Engineer: The target is a DUF86 domain-containing protein from an unclassified Agreia, possibly just one domain: MTDEQRARFRAIDPDDARPAQLKVSVTAELVMHMQELVVDSAAIVEAGADVFLSDGGRLARHAADAIIIKFHELADRMPMEVQERHPDISWTDLRGMRNRLGHNYRQTDYRIVWTTLTKDLPAIAASVRGES

The starting binder is a nanobody: QVQLVESGGGLVQAGDSLRLACAASGIFFTIEINGWFRQAPGKEREYIARINYFGDDIYYADSVKGRYTISRDNAKNTAYLQMNSLKPEDTANYYCAAVHFGYDLTDEEDYKYWGQGTQVTVSS

A model of the two together, with the target as the first chain:
Amino acid sequence: MTDEQRARFRAIDPDDARPAQLKVSVTAELVMHMQELVVDSAAIVEAGADVFLSDGGRLARHAADAIIIKFHELADRMPMEVQERHPDISWTDLRGMRNRLGHNYRQTDYRIVWTTLTKDLPAIAASVRGES
Amino acid sequence: QVQLVESGGGLVQAGDSLRLACAASGIFFTIEINGWFRQAPGKEREYIARINYFGDDIYYADSVKGRYTISRDNAKNTAYLQMNSLKPEDTANYYCAAVHFGYDLTDEEDYKYWGQGTQVTVSS
Repeated sequence: MTDEQRARFRAIDPDDARPAQLKVSVTAELVMHMQELVVDSAAIVEAGADVFLSDGGRLARHAADAIIIKFHELADRMPMEVQERHPDISWTDLRGMRNRLGHNYRQTDYRIVWTTLTKDLPAIAASVRGES
Repeated sequence: QVQLVESGGGLVQAGDSLRLACAASGIFFTIEINGWFRQAPGKEREYIARINYFGDDIYYADSVKGRYTISRDNAKNTAYLQMNSLKPEDTANYYCAAVHFGYDLTDEEDYKYWGQGTQVTVSS
């Protein structure tokens, strides 16, 4: 951890006159974390669907569930005005998916989880990238 | 928002065939389940067919089994209902419906997205 990184973790002082280029909006932070989750999924995607769905893919399936749940938590925190600019994204379904994965993972069709991870998450992250 | 638009309805004679289409739009949307419902005047809405994303879990109501075939084209985000040997009692407003992520859910209440409906009228 650099000294510059440590300075960023200091407690927030409301009188801090930090340069504007160091401020990150809530939306930009959410979008950045969404991008990081898509990057985190790369090892799962690179291993392929056959490995993911196999008996040996159980740990990857747990990781995929966690990534999707976290991704949907970020989406749920997106400001309403951002959601209104992206009406082609089903924000209601994103909220519902997190709850279902967290509650019913043993009955999940992991072919759908694979499609969500490889198609839906990257598309959503790309769609909102301009908001950062 | 996912939008569903039905097409292919119309007026036909008993014994004729029609093919309904349900086109879905959305950037990221994977429709796990497509369903078809119908509602005749003065009757409750009837759940008549469903198909999952992979086409390997299909349901038909007894009232249409053997005459209707559901299919989907995932590249076009479109589901189809081929209706053969139509009868006057098939006259109804036909609705497509969808579930984005709702595995193992089959009741009308589970469908979150609905089209506006397309009228099918079968004259004797």

How does it sit?

Analyst: Every structure and binding effect here is computed rather than measured. Numbering runs sequentially along each chain, not by an antibody scheme. The binder covers a largely helical patch. In CDR1, Ile27 rests on target Asp88 and Thr30 hydrogen-bonds to target Asp120. CDR2 meets target Arg111 and Ile112, while Phe101 in CDR3 lies against target Met97 and Arg100. This design is our first reference, and each mutant is built from and compared with the best design so far.

Engineer: What does Phe29Asp do in the binder's CDR1?

Analyst: Computed binding stays about level, so the reference stands. Phe29 only grazes target Asp93 and Asp120. Aspartate forms a salt bridge with target Lys119 but sits near the negative Asp120, so attraction and repulsion may offset each other here.

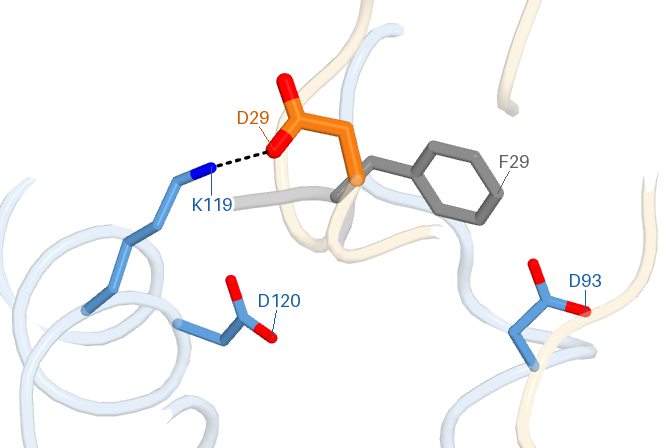
Phe29Asp, with the old side chain gray, the new one orange, and target Asp93, Lys119 and Asp120 blue. Only one of the repeated predictions is pictured each time, with dashes for its possible hydrogen bonds; the description keeps to bonds found in a majority of the models.

Engineer: And Asp57Glu in CDR2?

Analyst: The predicted effect is neutral, and it is not kept. Neither side chain holds a steady contact with the target, which probably makes the extra length unimportant.

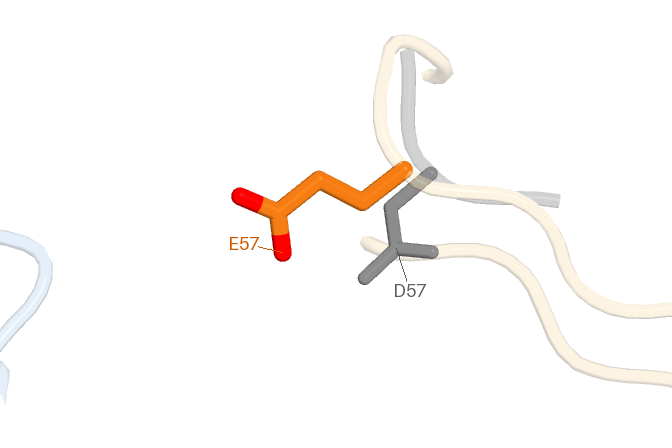
Asp57Glu, with no target residue near enough to draw.

Engineer: What about Gly26Val in CDR1?

Analyst: The calculation has no real preference. Valine leans on target Asp88, which glycine only skims, but that added contact brings no evident benefit. Gly26 stays.

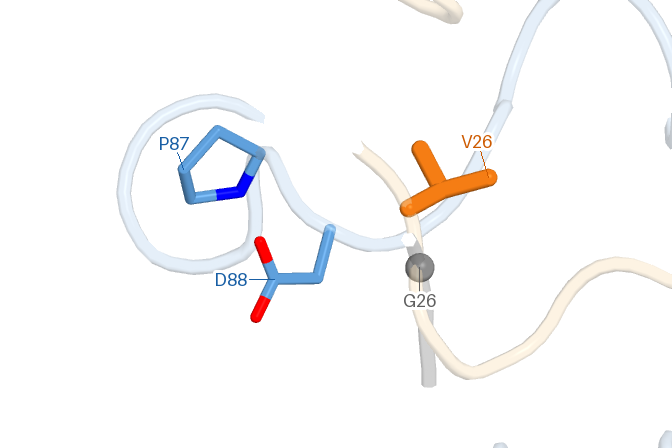
Gly26Val beside target Pro87 and Asp88.

Engineer: How about Phe29Pro with Tyr103Asp in CDR3?

Analyst: This pair is predicted to strengthen binding and becomes the reference. Proline settles against target Asp93, Leu94 and Met97, where phenylalanine made little contact. Asp103 gives up most of tyrosine's contact with target Gln107, and binder Glu32 gains a salt bridge to target Arg100. Either mutation could be responsible.

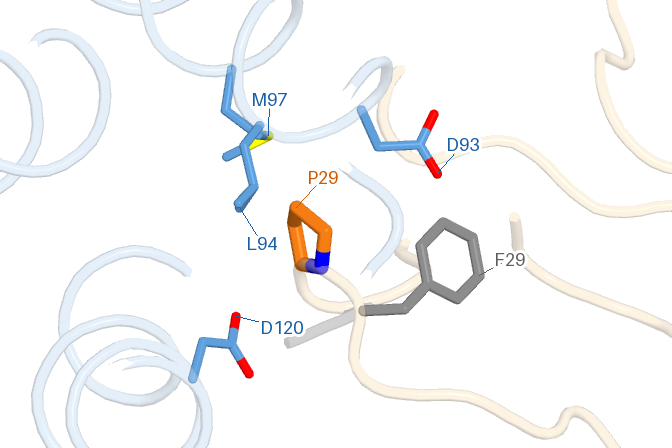
Phe29Pro near target Asp93, Leu94 and Met97, with the old binder laid onto the new pose.

Engineer: What happens with Pro29Ser, Glu32Asn, Phe54Arg and Asp56Glu, across CDR1 and CDR2?

Analyst: Computed binding goes down sharply, and the mutant cannot be placed reliably. In the reference, Glu32 and Asp56 pair with target Arg100 and Arg111, and Phe54 also lies against Arg111. Removing an acid and putting a positive charge near an arginine may both hurt, but the mutations cannot be separated.

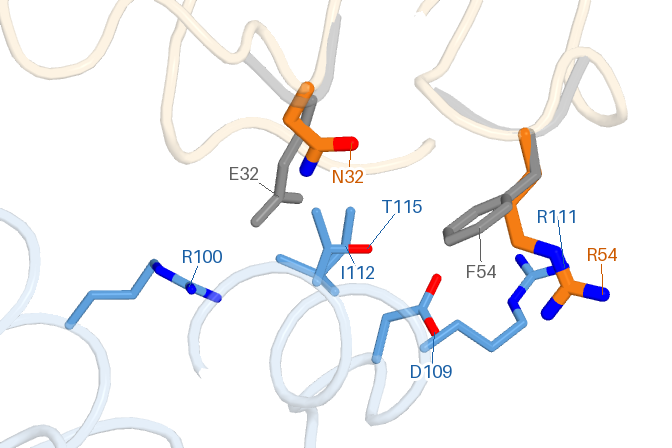
Phe54Arg and Glu32Asn laid onto the earlier pose, near target Arg100, Arg111 and Ile112.

Engineer: And Ile27Phe, Phe28Trp, Asp56Asn and Asp103Gln together?

Analyst: They are strongly disfavored by the calculation, which finds no dependable pose. Ile27 normally fits against target Ile89, Ala123 and Ile124, so larger rings in CDR1 might crowd the site. Asparagine also lacks the charge that paired Asp56 with target Arg111.

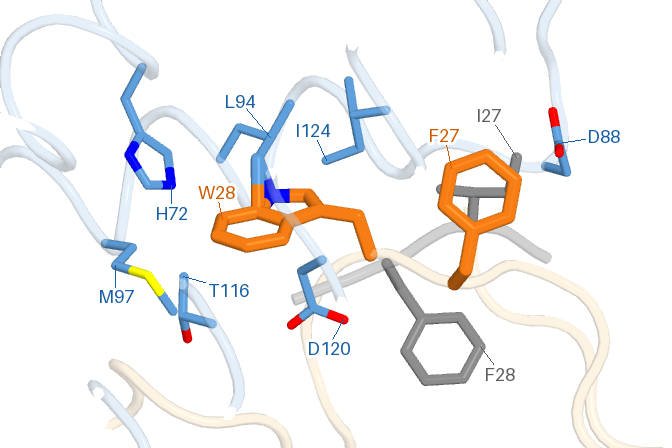
Ile27Phe and Phe28Trp with target Asp88, Leu94, Met97, Asp120 and Ile124.

Engineer: What does Pro29Asp do?

Analyst: The predicted effect is large and positive, making this the reference. Asp29 trades proline's contacts for a salt bridge with target Lys119, despite the nearby Asp120, while binder Phe28 takes over contact with target Asp93 and Leu94. This design differs from the neutral Phe29Asp mutant only by Tyr103Asp, so Asp103 appears to help in this setting, though its own contacts do not explain how.

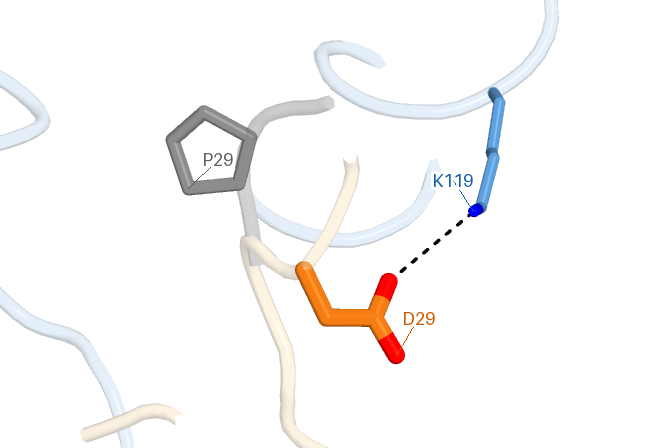
Pro29Asp beside target Lys119, with the old binder laid onto the new pose.

Engineer: How do Asn34Thr in CDR1 and Phe101Glu in CDR3 fare?

Analyst: This mutant is expected to be a much weaker binder. Position 34 has no steady target contact either way. Phe101 spreads across target Asp93, Gly96, Met97, Asn99 and Arg100, whereas glutamate holds only Arg100. Its new salt bridge probably cannot replace the ring's broad coverage, although Thr34 could also contribute to the loss.

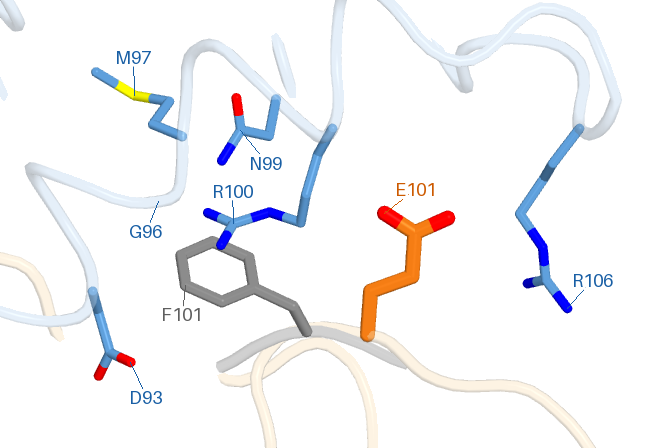
Phe101Glu with target Asp93, Gly96, Met97, Asn99 and Arg100.

Engineer: What about Ile31Leu, Phe54His, Phe101Tyr and Asp107Ser, spanning all three CDRs?

Analyst: Computed binding goes up, and all four pass into the reference. Tyr101 keeps the ring's contacts and adds hydrogen bonds to the target backbone at Asp93, Gly96 and Met97. His54 hydrogen-bonds to target Arg111, although binder Asp56 loses its salt bridge there. Leu31 just brushes target Arg100, and Ser107 makes no steady contact. The new hydrogen bonds are a plausible cause, but no mutation is isolated.

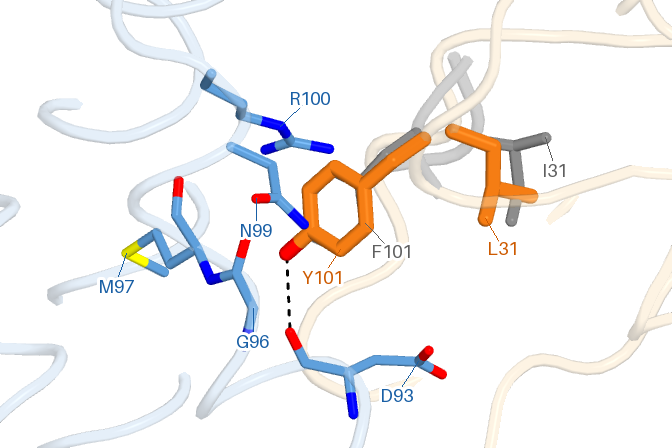
Phe101Tyr and Ile31Leu with target Asp93, Gly96, Met97 and Arg100.

Engineer: And Phe28Met in CDR1?

Analyst: It is predicted to weaken binding greatly. Phe28 now lies among target Asp93, Leu94, Met97, Arg100, Asp120 and Ile124. Methionine gains a backbone hydrogen bond to Asp120 but loses Met97 and Arg100, and binder Thr30 also lets go of Arg100. A broad, rigid ring probably fills this space and braces the loop better than a flexible chain.

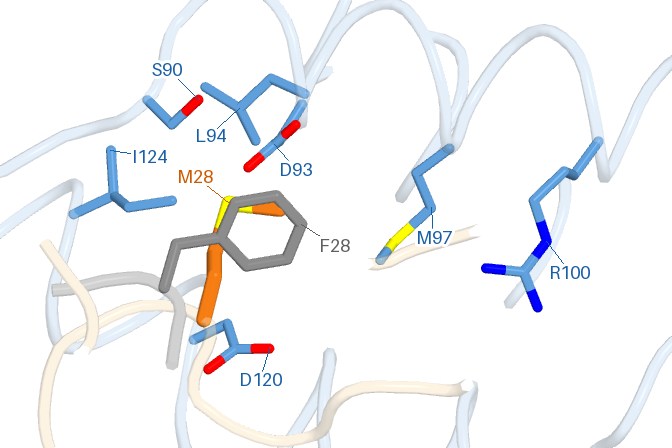
Phe28Met among target Asp93, Leu94, Met97, Arg100, Asp120 and Ile124.

Engineer: What does Asp29Ser do?

Analyst: The predicted effect is strongly negative. Serine loses the salt bridge to target Lys119 and scarcely reaches Asp120, while binder Thr30 again loses target Arg100. Relief from the neighbouring negative charge apparently does not make up for this.

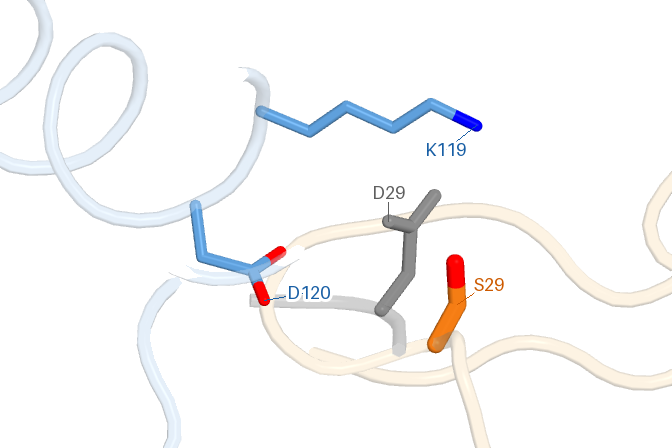
Asp29Ser beside target Lys119 and Asp120.

Engineer: And Asp29Glu?

Analyst: Computed binding drops steeply, with no trustworthy pose. Glutamate keeps the charge but is one carbon longer, which suggests that pairing with target Lys119 so close to Asp120 depends on reach as well as charge.

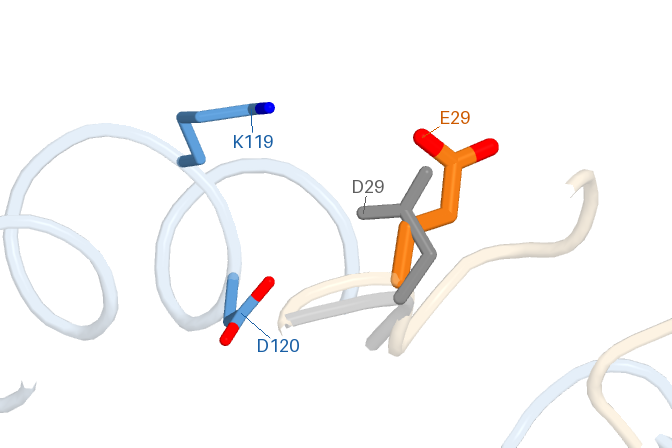
Asp29Glu beside target Lys119 and Asp120.

Engineer: How about Ile27Pro in CDR1 with Tyr53Phe in CDR2?

Analyst: The calculation heavily disfavors the pair and leaves its placement uncertain. Proline may distort the loop where Ile27 meets target Ile89, Ala123 and Ile124. Phenylalanine lacks the hydroxyl that likely supplies Tyr53's hydrogen bond to target Thr115. Either or both could matter.

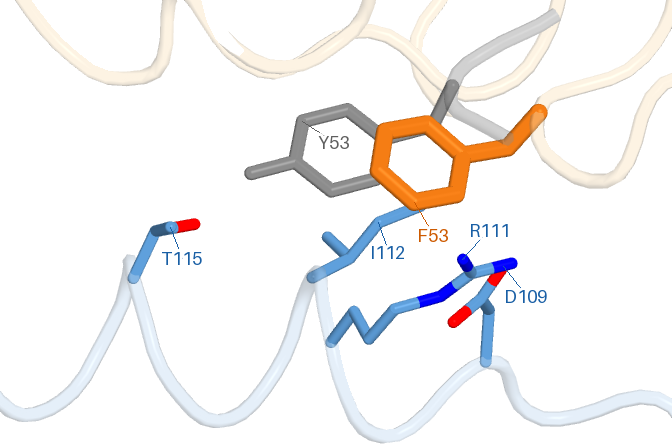
Tyr53Phe with target Arg111, Ile112 and Thr115.

Engineer: What happens with Leu31Asn and Tyr101Val?

Analyst: A far weaker binder is expected, and no convincing pose emerges. Leu31 has only a glancing contact, so suspicion falls on valine, which is too short to cover target Asp93 through Arg100 and has no hydroxyl. An effect of Asn31 cannot be excluded.

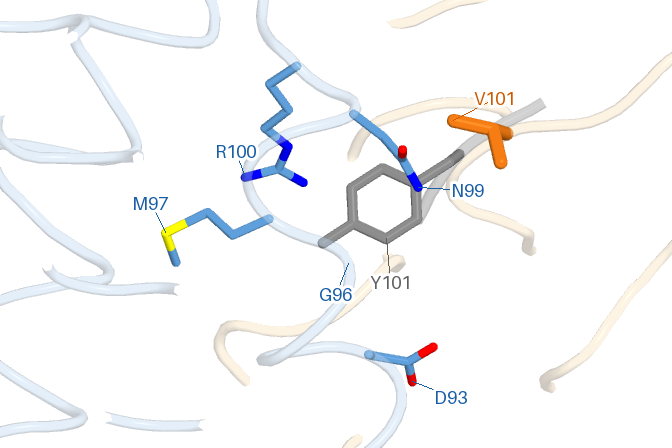
Tyr101Val laid onto the earlier pose, near target Asp93, Gly96, Met97 and Arg100.

Engineer: And Ile27Pro, Thr30Glu, Glu32Ile and Tyr53Phe?

Analyst: The predicted effect is large and negative, again without a reliable pose. Thr30 hydrogen-bonds to target Lys119 and Asp120, and glutamate might be repelled by the latter. Isoleucine cannot keep Glu32's salt bridge to target Arg100. However, Ile27Pro with Tyr53Phe is already heavily disfavored, so this says little about positions 30 and 32.

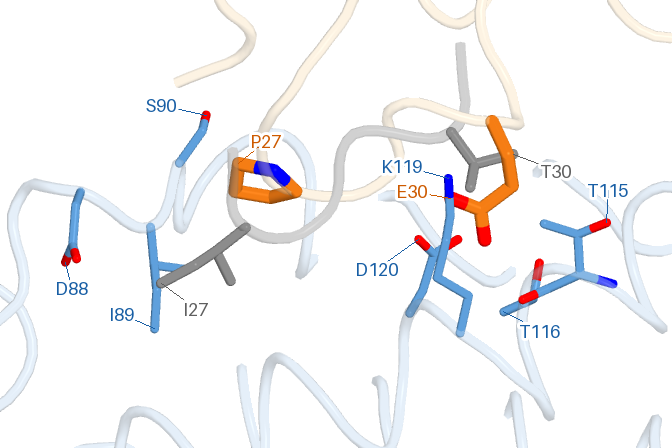
Thr30Glu and Ile27Pro laid onto the earlier pose, near target Asp88, Ile89, Thr115, Lys119 and Asp120.

Engineer: What does Tyr113Asn do in CDR3?

Analyst: It is predicted to weaken binding substantially. Both residues hydrogen-bond to target Asp93, so the local contact does not explain it. Binder Phe28 and Thr30 lose their hold on target Arg100, hinting at a wider shift.

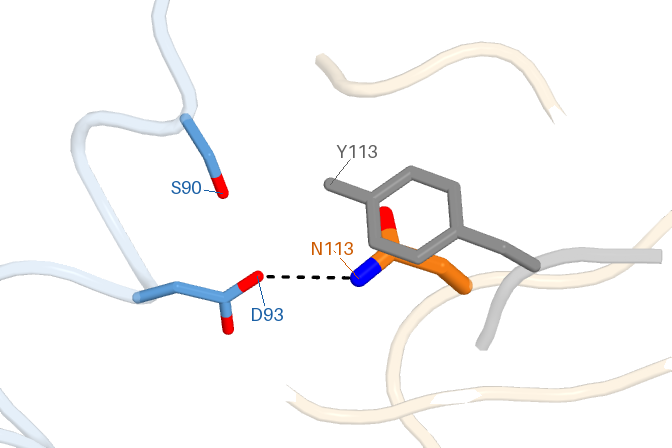
Tyr113Asn beside target Ser90 and Asp93.

Engineer: And His54Arg in CDR2?

Analyst: Computed binding falls a long way. Histidine rests against target Arg111 and hydrogen-bonds to it, whereas arginine loses that contact and merely grazes target Asp109. Repulsion between the arginines is a reasonable inference, consistent with the earlier mutant containing Phe54Arg.

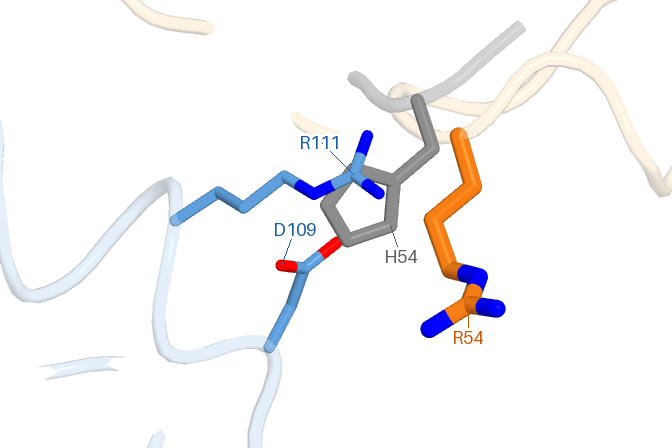
His54Arg beside target Asp109 and Arg111.

Engineer: Which design comes out best overall?

Analyst: The one carrying Phe29Asp, Ile31Leu, Phe54His, Phe101Tyr, Tyr103Asp and Asp107Ser relative to the start. It is expected to be a much stronger binder, and its interface is predicted with confidence.

Its sequence is: QVQLVESGGGLVQAGDSLRLACAASGIFDTLEINGWFRQAPGKEREYIARINYHGDDIYYADSVKGRYTISRDNAKNTAYLQMNSLKPEDTANYYCAAVHYGDDLTSEEDYKYWGQGTQVTVSS

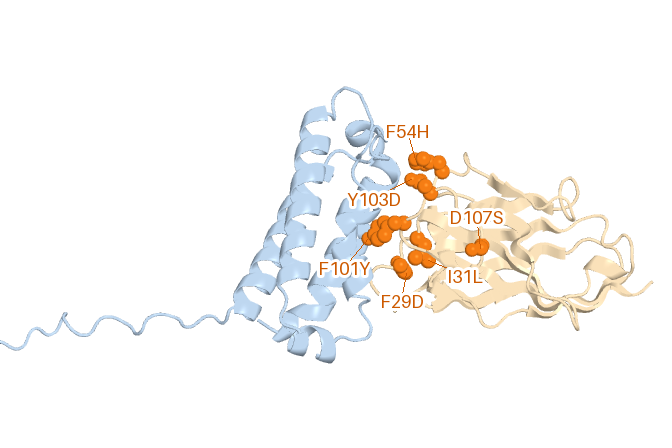
The whole final complex, with the target pale blue, the binder pale orange and side chains that differ from the start as orange spheres.

Engineer: So what does this target want from a binder?

Analyst: The predictions favor a CDR1 with hydrophobic Ile27 and aromatic Phe28 against the target surface around Leu94, Met97 and Ile124. They favor a short acid at binder position 29 facing target Lys119, at least with binder Asp103 present. Binder Thr30 and Glu32 engage target Arg100, although neither is changed alone.

In CDR3, they favor an aromatic ring at 101, with tyrosine also able to bond to the target backbone, and tyrosine over asparagine at 113. In CDR2, the favored design has Tyr53 bonding to target Thr115 and a ring at 54 against target Arg111.

The calculations argue against arginine at 54, methionine at 28, and serine or glutamate at 29. Less certainly, because other mutations accompany them, they also disfavor proline or phenylalanine at 27 and small or acidic side chains at 101.